# Residue replacements in a minibinder against a bacterial PIN domain nuclease

The target is a bacterial PIN domain nuclease.

Target sequence: MNFMNDNWFIDTNILIYAYDKEAGSKHQIAKEIITQCWEQRIGVISVQVLCEFFVRVTRVSSIIIDVEEAESIVHNLIMNWRVIYPDSILVMEAIQGWRKHQFSFWDAFIWASAKKARTQRLYSEDFQHKQIVEGVQFVNPFIAGNEGIICG

Starting binder sequence: MTVEEVIEILKKLLSGELTKKSIREAQKKLRGVEITEKDVKKIKKALGELGFFVYGILAKKVDLFFISVHRYNPREEREEPVFTFPITFAEEQ

Folding the sequences together gives this model.
Amino acid sequence: MNFMNDNWFIDTNILIYAYDKEAGSKHQIAKEIITQCWEQRIGVISVQVLCEFFVRVTRVSSIIIDVEEAESIVHNLIMNWRVIYPDSILVMEAIQGWRKHQFSFWDAFIWASAKKARTQRLYSEDFQHKQIVEGVQFVNPFIAGNEGIICG
Amino acid sequence: MTVEEVIEILKKLLSGELTKKSIREAQKKLRGVEITEKDVKKIKKALGELGFFVYGILAKKVDLFFISVHRYNPREEREEPVFTFPITFAEEQ
Repeated sequence: MNFMNDNWFIDTNILIYAYDKEAGSKHQIAKEIITQCWEQRIGVISVQVLCEFFVRVTRVSSIIIDVEEAESIVHNLIMNWRVIYPDSILVMEAIQGWRKHQFSFWDAFIWASAKKARTQRLYSEDFQHKQIVEGVQFVNPFIAGNEGIICG
Repeated sequence: MTVEEVIEILKKLLSGELTKKSIREAQKKLRGVEITEKDVKKIKKALGELGFFVYGILAKKVDLFFISVHRYNPREEREEPVFTFPITFAEEQ
């Protein structure tokens, strides 16, 4: 059951902040976003996000969570959230986004995944807050305070 | 709130029609309730007797914990989540 008007695509940096207790206010804000995703069953991520999350949180030089806990988190996200899988069409969308919209390529891949998912909001620190590109609105929750968390 | 009170709220919710309103009201009552591992087992047993599956979703180091209630959907031939709420996880002594 989905009780929200739209689904939220969650970029890697938001997911990392939710599990990084040393990130201060960004940690608290990201935790609330992830909690809303769980409660309202509106969270969407991609295979790319899951891979980037796992690698970054388990990096020995800056460990955030141990491997066993990180694996459990990834497993629970796969079992409960909508996961966007890459295909050849997504690659071509990412190339178009990179060319047309001046994203870095991997940011274009995240944007293309959010577009494929038909999510209206992409939560990320790395995009221009409130910009809308081909139906996807970027939300940087750390600039807007809690406006994006309250569901509009 | 005791685990018995949690179970009664869940049973009341799950015995009726799951609407946006009934789910939000139950989430409001249950959000952040203190739950031990023993409590998760009690909830699993009580709701299992009614045909529901219960999972504890625990990220202990950042206090990000949920209880997720699932039911079998015979049309889709798989479990589906029907109710999830955040908890405060407490370790047993």

All structures and binding outcomes here are computed predictions, not measurements.

## Mutant 1: A59K

A59K is predicted to impair binding, so the starting design remains the parent sequence. The binder's loop residue Ala59 rests against target Tyr19, while the lysine mutant cannot be placed reliably. A charge probably fits poorly on this nonpolar patch.

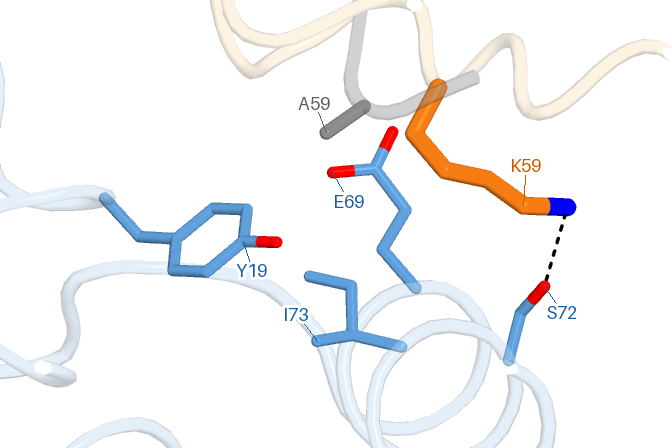
A59K, with the old side chain in gray, the new one in orange, and target Tyr19, Glu69, Ser72 and Ile73 in blue. In every panel, a dashed line is a polar contact in that particular model; only those that persist from model to model count as bonds in the text.

## Mutant 2: R31L

Predicted affinity is far lower with R31L, which is dropped. Arg31, in a binder loop, lies against target Glu39 and forms a salt bridge with it. Leucine cannot pair with a carboxylate, which may explain why no dependable complex emerges.

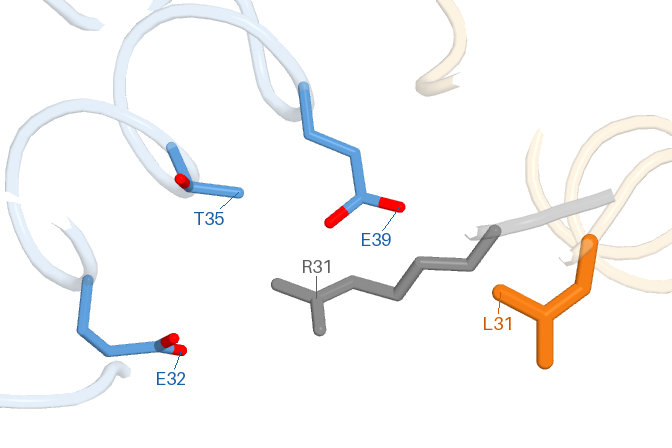
R31L beside target Glu32, Thr35 and Glu39.

## Mutant 3: Q27D

Q27D is predicted to be very harmful and is discarded. Gln27, on the binder's second helix, hydrogen bonds to the backbone of target Glu39. With aspartate the binding mode is uncertain, plausibly because it cannot donate that bond and brings negative charge toward a glutamate.

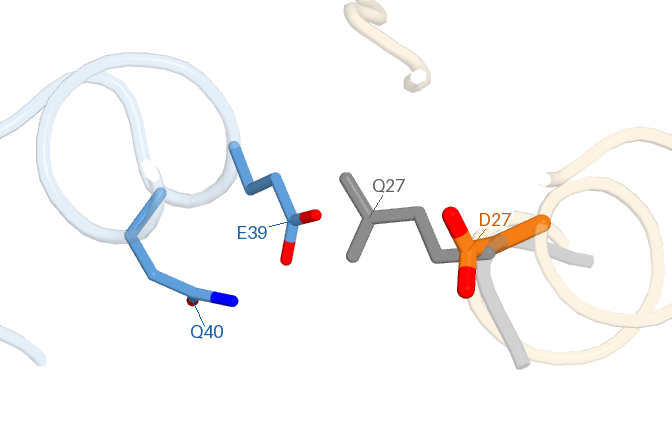
Q27D near target Glu39 and Gln40.

## Mutant 4: D63G

D63G is predicted to be harmless, but is not adopted. Aspartate and glycine alike only graze target Lys31 from this binder loop, so the side chain seems dispensable here. Next door, binder Val62 trades its contact with target His27 for one with Lys21.

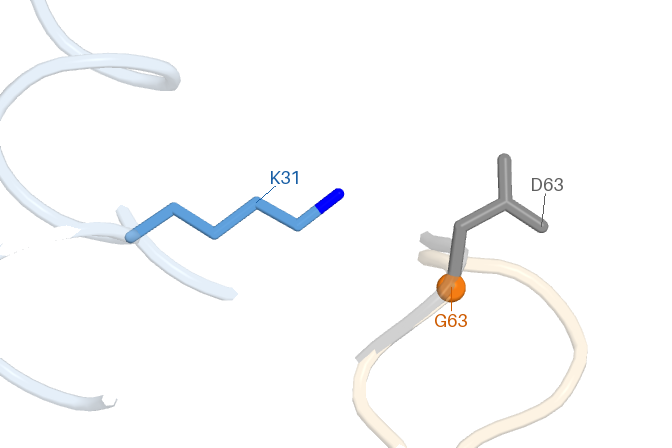
D63G next to target Lys31.

## Mutant 5: F66K

The F66K mutant is expected to be a much weaker binder and is rejected. Phe66, on the binder's second strand, sits against target Thr35 and Trp38. Lysine yields no trustworthy arrangement, suggesting that a flexible, charged chain cannot stand in for a ring covering tryptophan.

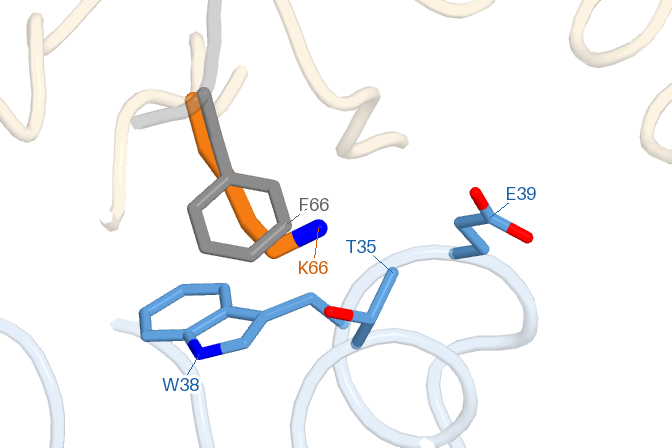
F66K with target Thr35, Trp38 and Glu39.

## Mutant 6: A59I

Predicted affinity hardly moves with A59I, and the parent sequence stays. Isoleucine keeps the contact with target Tyr19 and also reaches Ile73, while binder Lys61 gains a hydrogen bond to the backbone of target Ile64. Since a larger residue fits, lysine's problem is likely its charge or length.

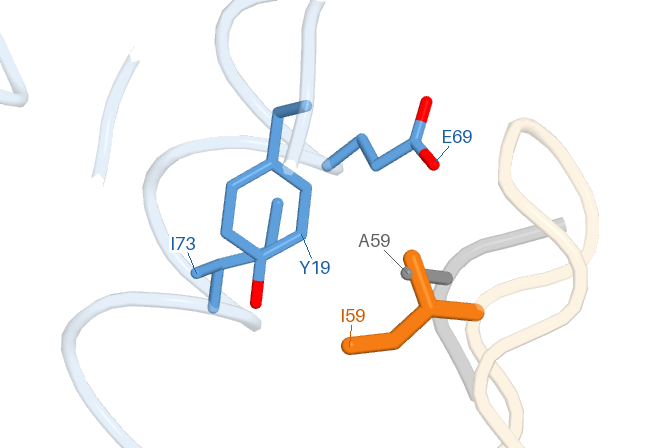
A59I among target Tyr19, Glu69 and Ile73.

## Mutant 7: Q27N

Q27N is predicted to improve binding and enters the parent sequence. The shorter amide lies against target Glu39 instead of hydrogen bonding to its backbone, a change that does not obviously explain the gain. Asparagine is about the size of aspartate, so the Q27D result probably reflects the carboxylate rather than the shortening.

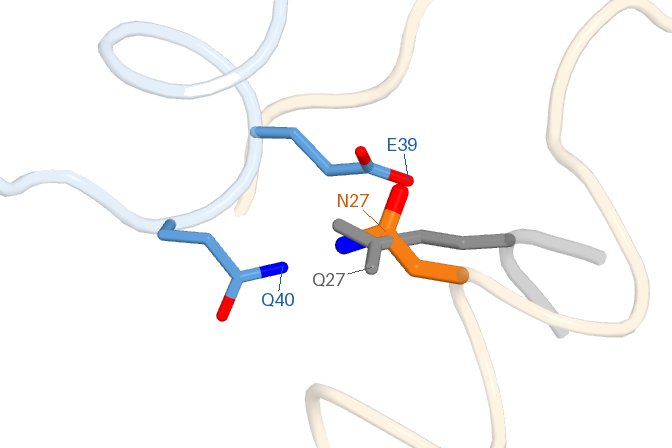
Q27N beside target Glu39 and Gln40.

## Mutant 8: K20Q

With K20Q, the modelled interaction is about as strong as before, and lysine stays. Neither side chain holds a consistent target contact from this position on the binder's second helix, which fits the neutral result.

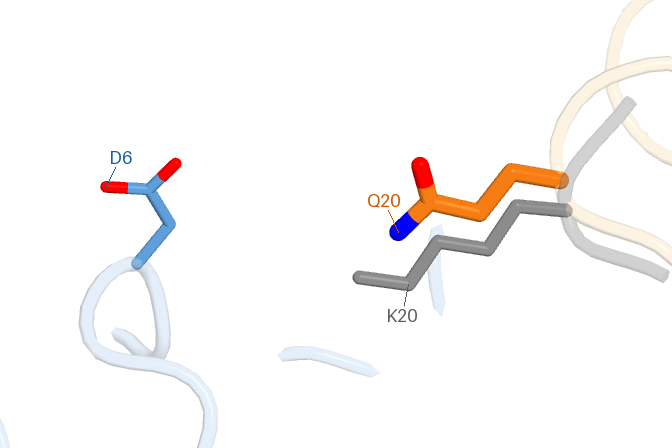
K20Q with target Asp6.

## Mutant 9: P81W

P81W is predicted to impair binding severely and is not kept. Pro81, on the binder's third strand, touches target Asn80, and its backbone hydrogen bonds to target Arg41. The mutant has no reliable placement, perhaps because the bulky indole crowds this close approach.

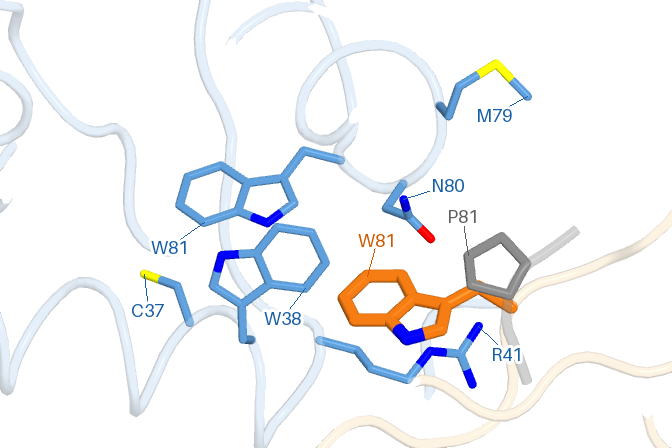
P81W amid target Trp38, Arg41, Met79 and Asn80.

## Mutant 10: S68A

Predicted affinity is higher with S68A, which is carried forward. Ser68, on the binder's second strand, hydrogen bonds to target Asn80, whereas alanine scarcely reaches it. The contacts leave the gain unexplained, though the bond may not repay the cost of taking a hydroxyl out of water.

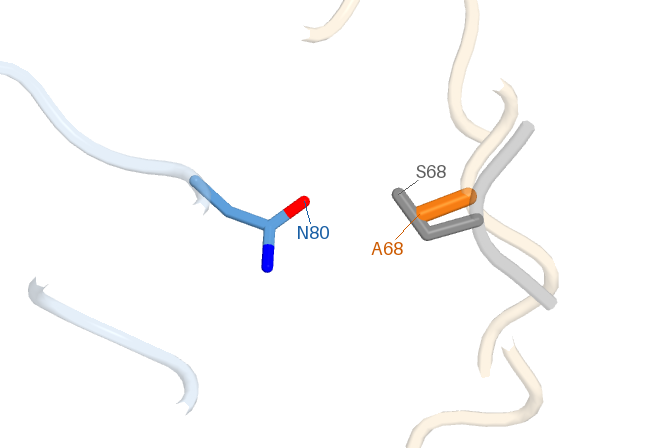
S68A opposite target Asn80.

## Mutant 11: L64E

The modelled interaction gets much weaker with L64E, so leucine stays. In its binder loop, Leu64 nestles against target Tyr19 and Lys31. Glutamate still touches Tyr19 and adds a hydrogen bond to it, but loses Lys31. Salt bridges appear from binder Lys61 and Asp63 to target Asp66 and Lys21, respectively, yet the cost of partly burying a carboxylate likely outweighs them.

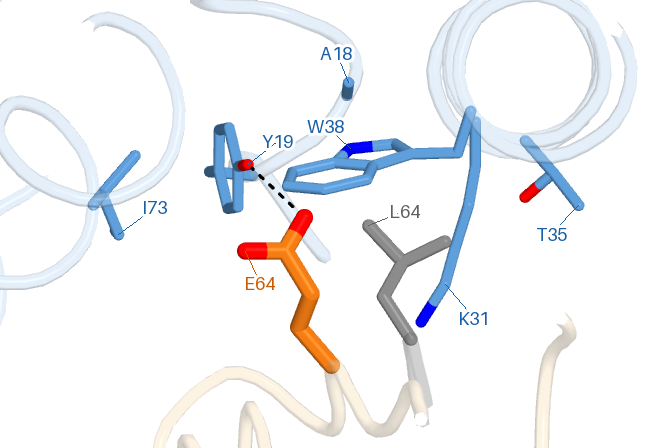
L64E with target Ala18, Tyr19, Lys31 and Trp38.

## Mutant 12: D63W

D63W is expected to give a far weaker binder and is set aside. Binder Asp63 only brushes target Lys31, but with tryptophan the whole complex becomes uncertain. Given that glycine is tolerated, the loop may be unable to accommodate so much bulk.

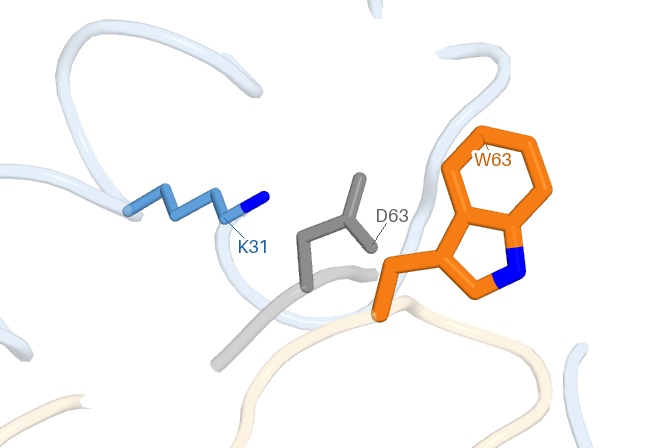
D63W near target Lys31.

## Mutant 13: F83L

The F83L replacement is predicted to be neutral, leaving the parent sequence unchanged. Both residues make only marginal contact with target Arg41 from the binder's third strand. Binder Asn27 picks up a hydrogen bond to the backbone of target Glu39, without evident benefit.

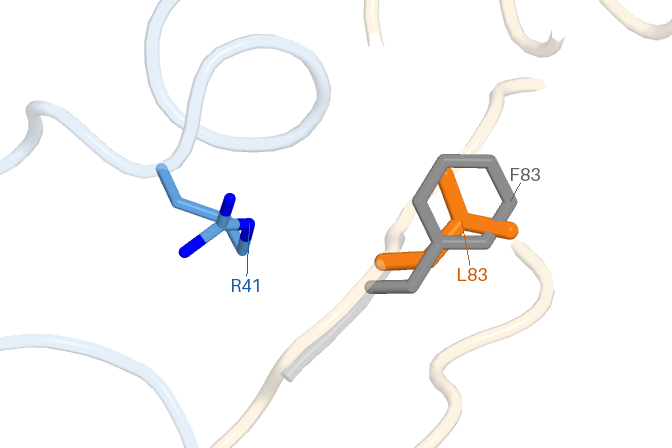
F83L beside target Arg41.

## Mutant 14: V62Q

V62Q lowers predicted affinity and is dropped. The binder's loop residue Val62 touches target Tyr19 and His27, and its backbone hydrogen bonds to Lys31. Glutamine retains only Tyr19, although binder Lys60 and Lys61 gain backbone hydrogen bonds to target Glu69. The longer side chain may shift the loop unfavorably.

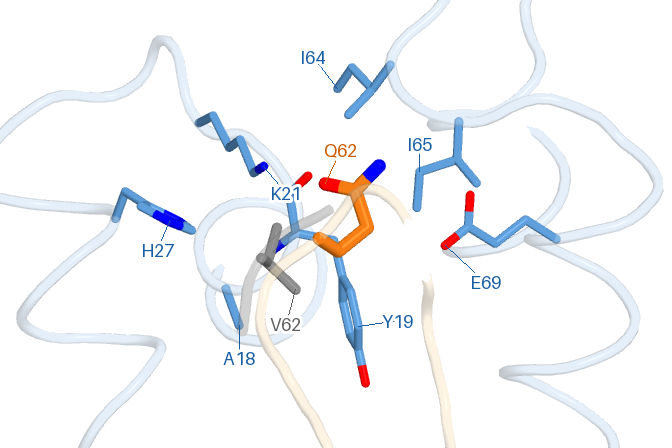
V62Q among target Tyr19, Lys21, His27 and Glu69.

## Mutant 15: P86A

P86A is predicted to be helpful and joins the parent sequence. Pro86, on the binder's third strand, leans on target Glu39, while alanine just skims Thr35 and Glu39. Binder Arg31 gains a salt bridge with target Glu32, so removing the rigid ring may let neighboring parts settle better.

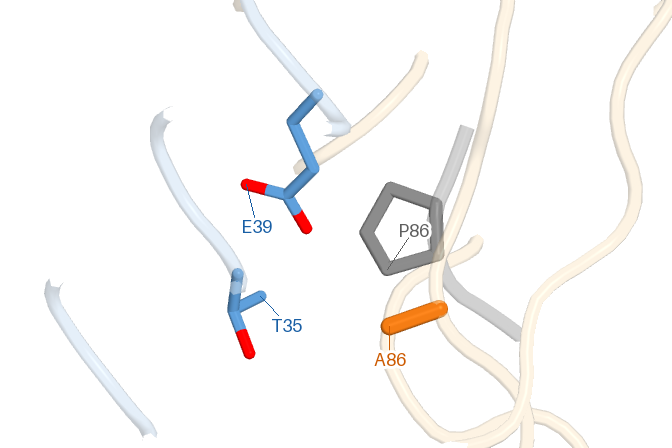
P86A next to target Thr35 and Glu39.

## Mutant 16: V62S

The modelled interaction gets stronger with V62S, making this mutant the parent sequence. Serine touches target Tyr19 as valine does, and the backbone of binder Lys61 gains a hydrogen bond to target Glu69. That bond also appears with V62Q, so it cannot be the whole explanation. Small size may matter more here than polarity.

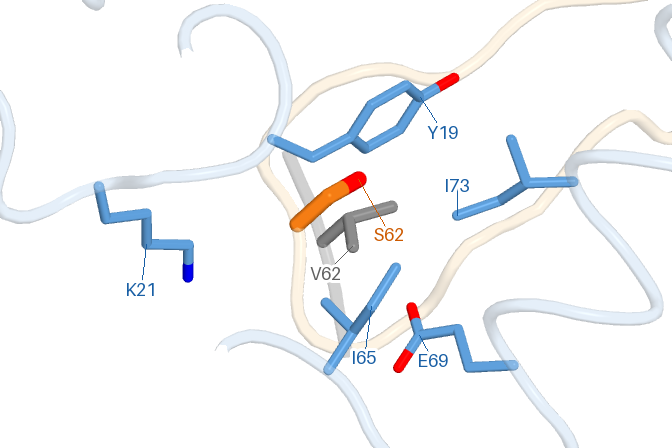
V62S with target Tyr19, Lys21, Glu69 and Ile73.

## Mutant 17: L64F

L64F leaves predicted affinity about the same and is not retained. Binder Leu64 contacts target Ala18, Tyr19 and Lys31, and phenylalanine swaps Ala18 for Ile34. Binder Ser62 gains hydrogen bonding to target Glu69, but binder Asp63 loses its hold on target His27 and Lys31. These changes may cancel, and either hydrophobic residue appears to suit the site.

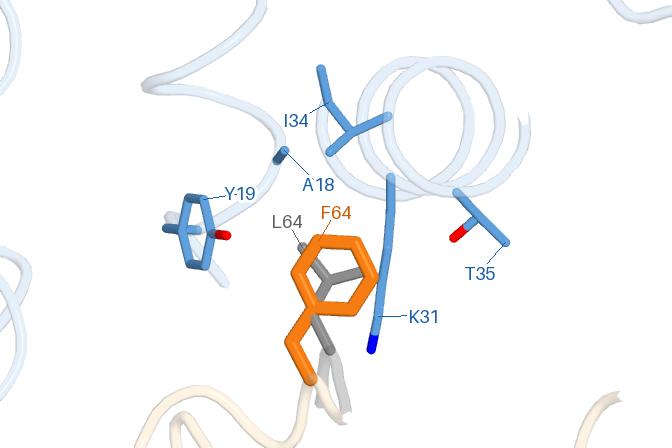
L64F among target Ala18, Tyr19, Lys31 and Ile34.

## The final design and what the target wants

The best design carries Q27N, V62S, S68A and P86A. Its interface is modelled with confidence, and it is expected to be a much stronger binder than the starting design.

Final binder sequence: MTVEEVIEILKKLLSGELTKKSIREANKKLRGVEITEKDVKKIKKALGELGFFVYGILAKKSDLFFIAVHRYNPREEREEPVFTFAITFAEEQ

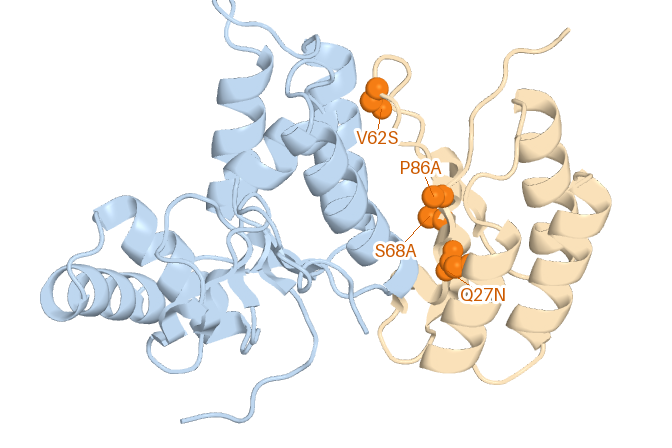
The final complex, with the target in pale blue, the binder in pale orange, and side chains that differ from the start as orange spheres.

The predictions favor nonpolar cover for target Tyr19 and Trp38. Leucine or phenylalanine at binder position 64 serves Tyr19, with alanine or isoleucine nearby at 59, while binder Phe66, alongside the untested Ile57 and Thr84, covers Trp38. The charged replacements tried at 59, 64 and 66 are all disfavored.

Around target Glu32 and Glu39, the predictions favor keeping binder Arg31 for its salt bridges and placing a neutral asparagine, rather than aspartate, at 27. The final model also pairs binder Lys20, Lys61 and Asp63 with target Asp6, Asp66 and Lys31, respectively, though Lys20 and Asp63 are replaceable in earlier parent sequences that lack their bridges.

Elsewhere on the binder, the predictions favor small side chains: serine at 62 and alanine at 68 and 86. They argue for keeping Pro81, whose backbone bonds to target Arg41, and for avoiding glutamine at 62 and tryptophan at 63 or 81.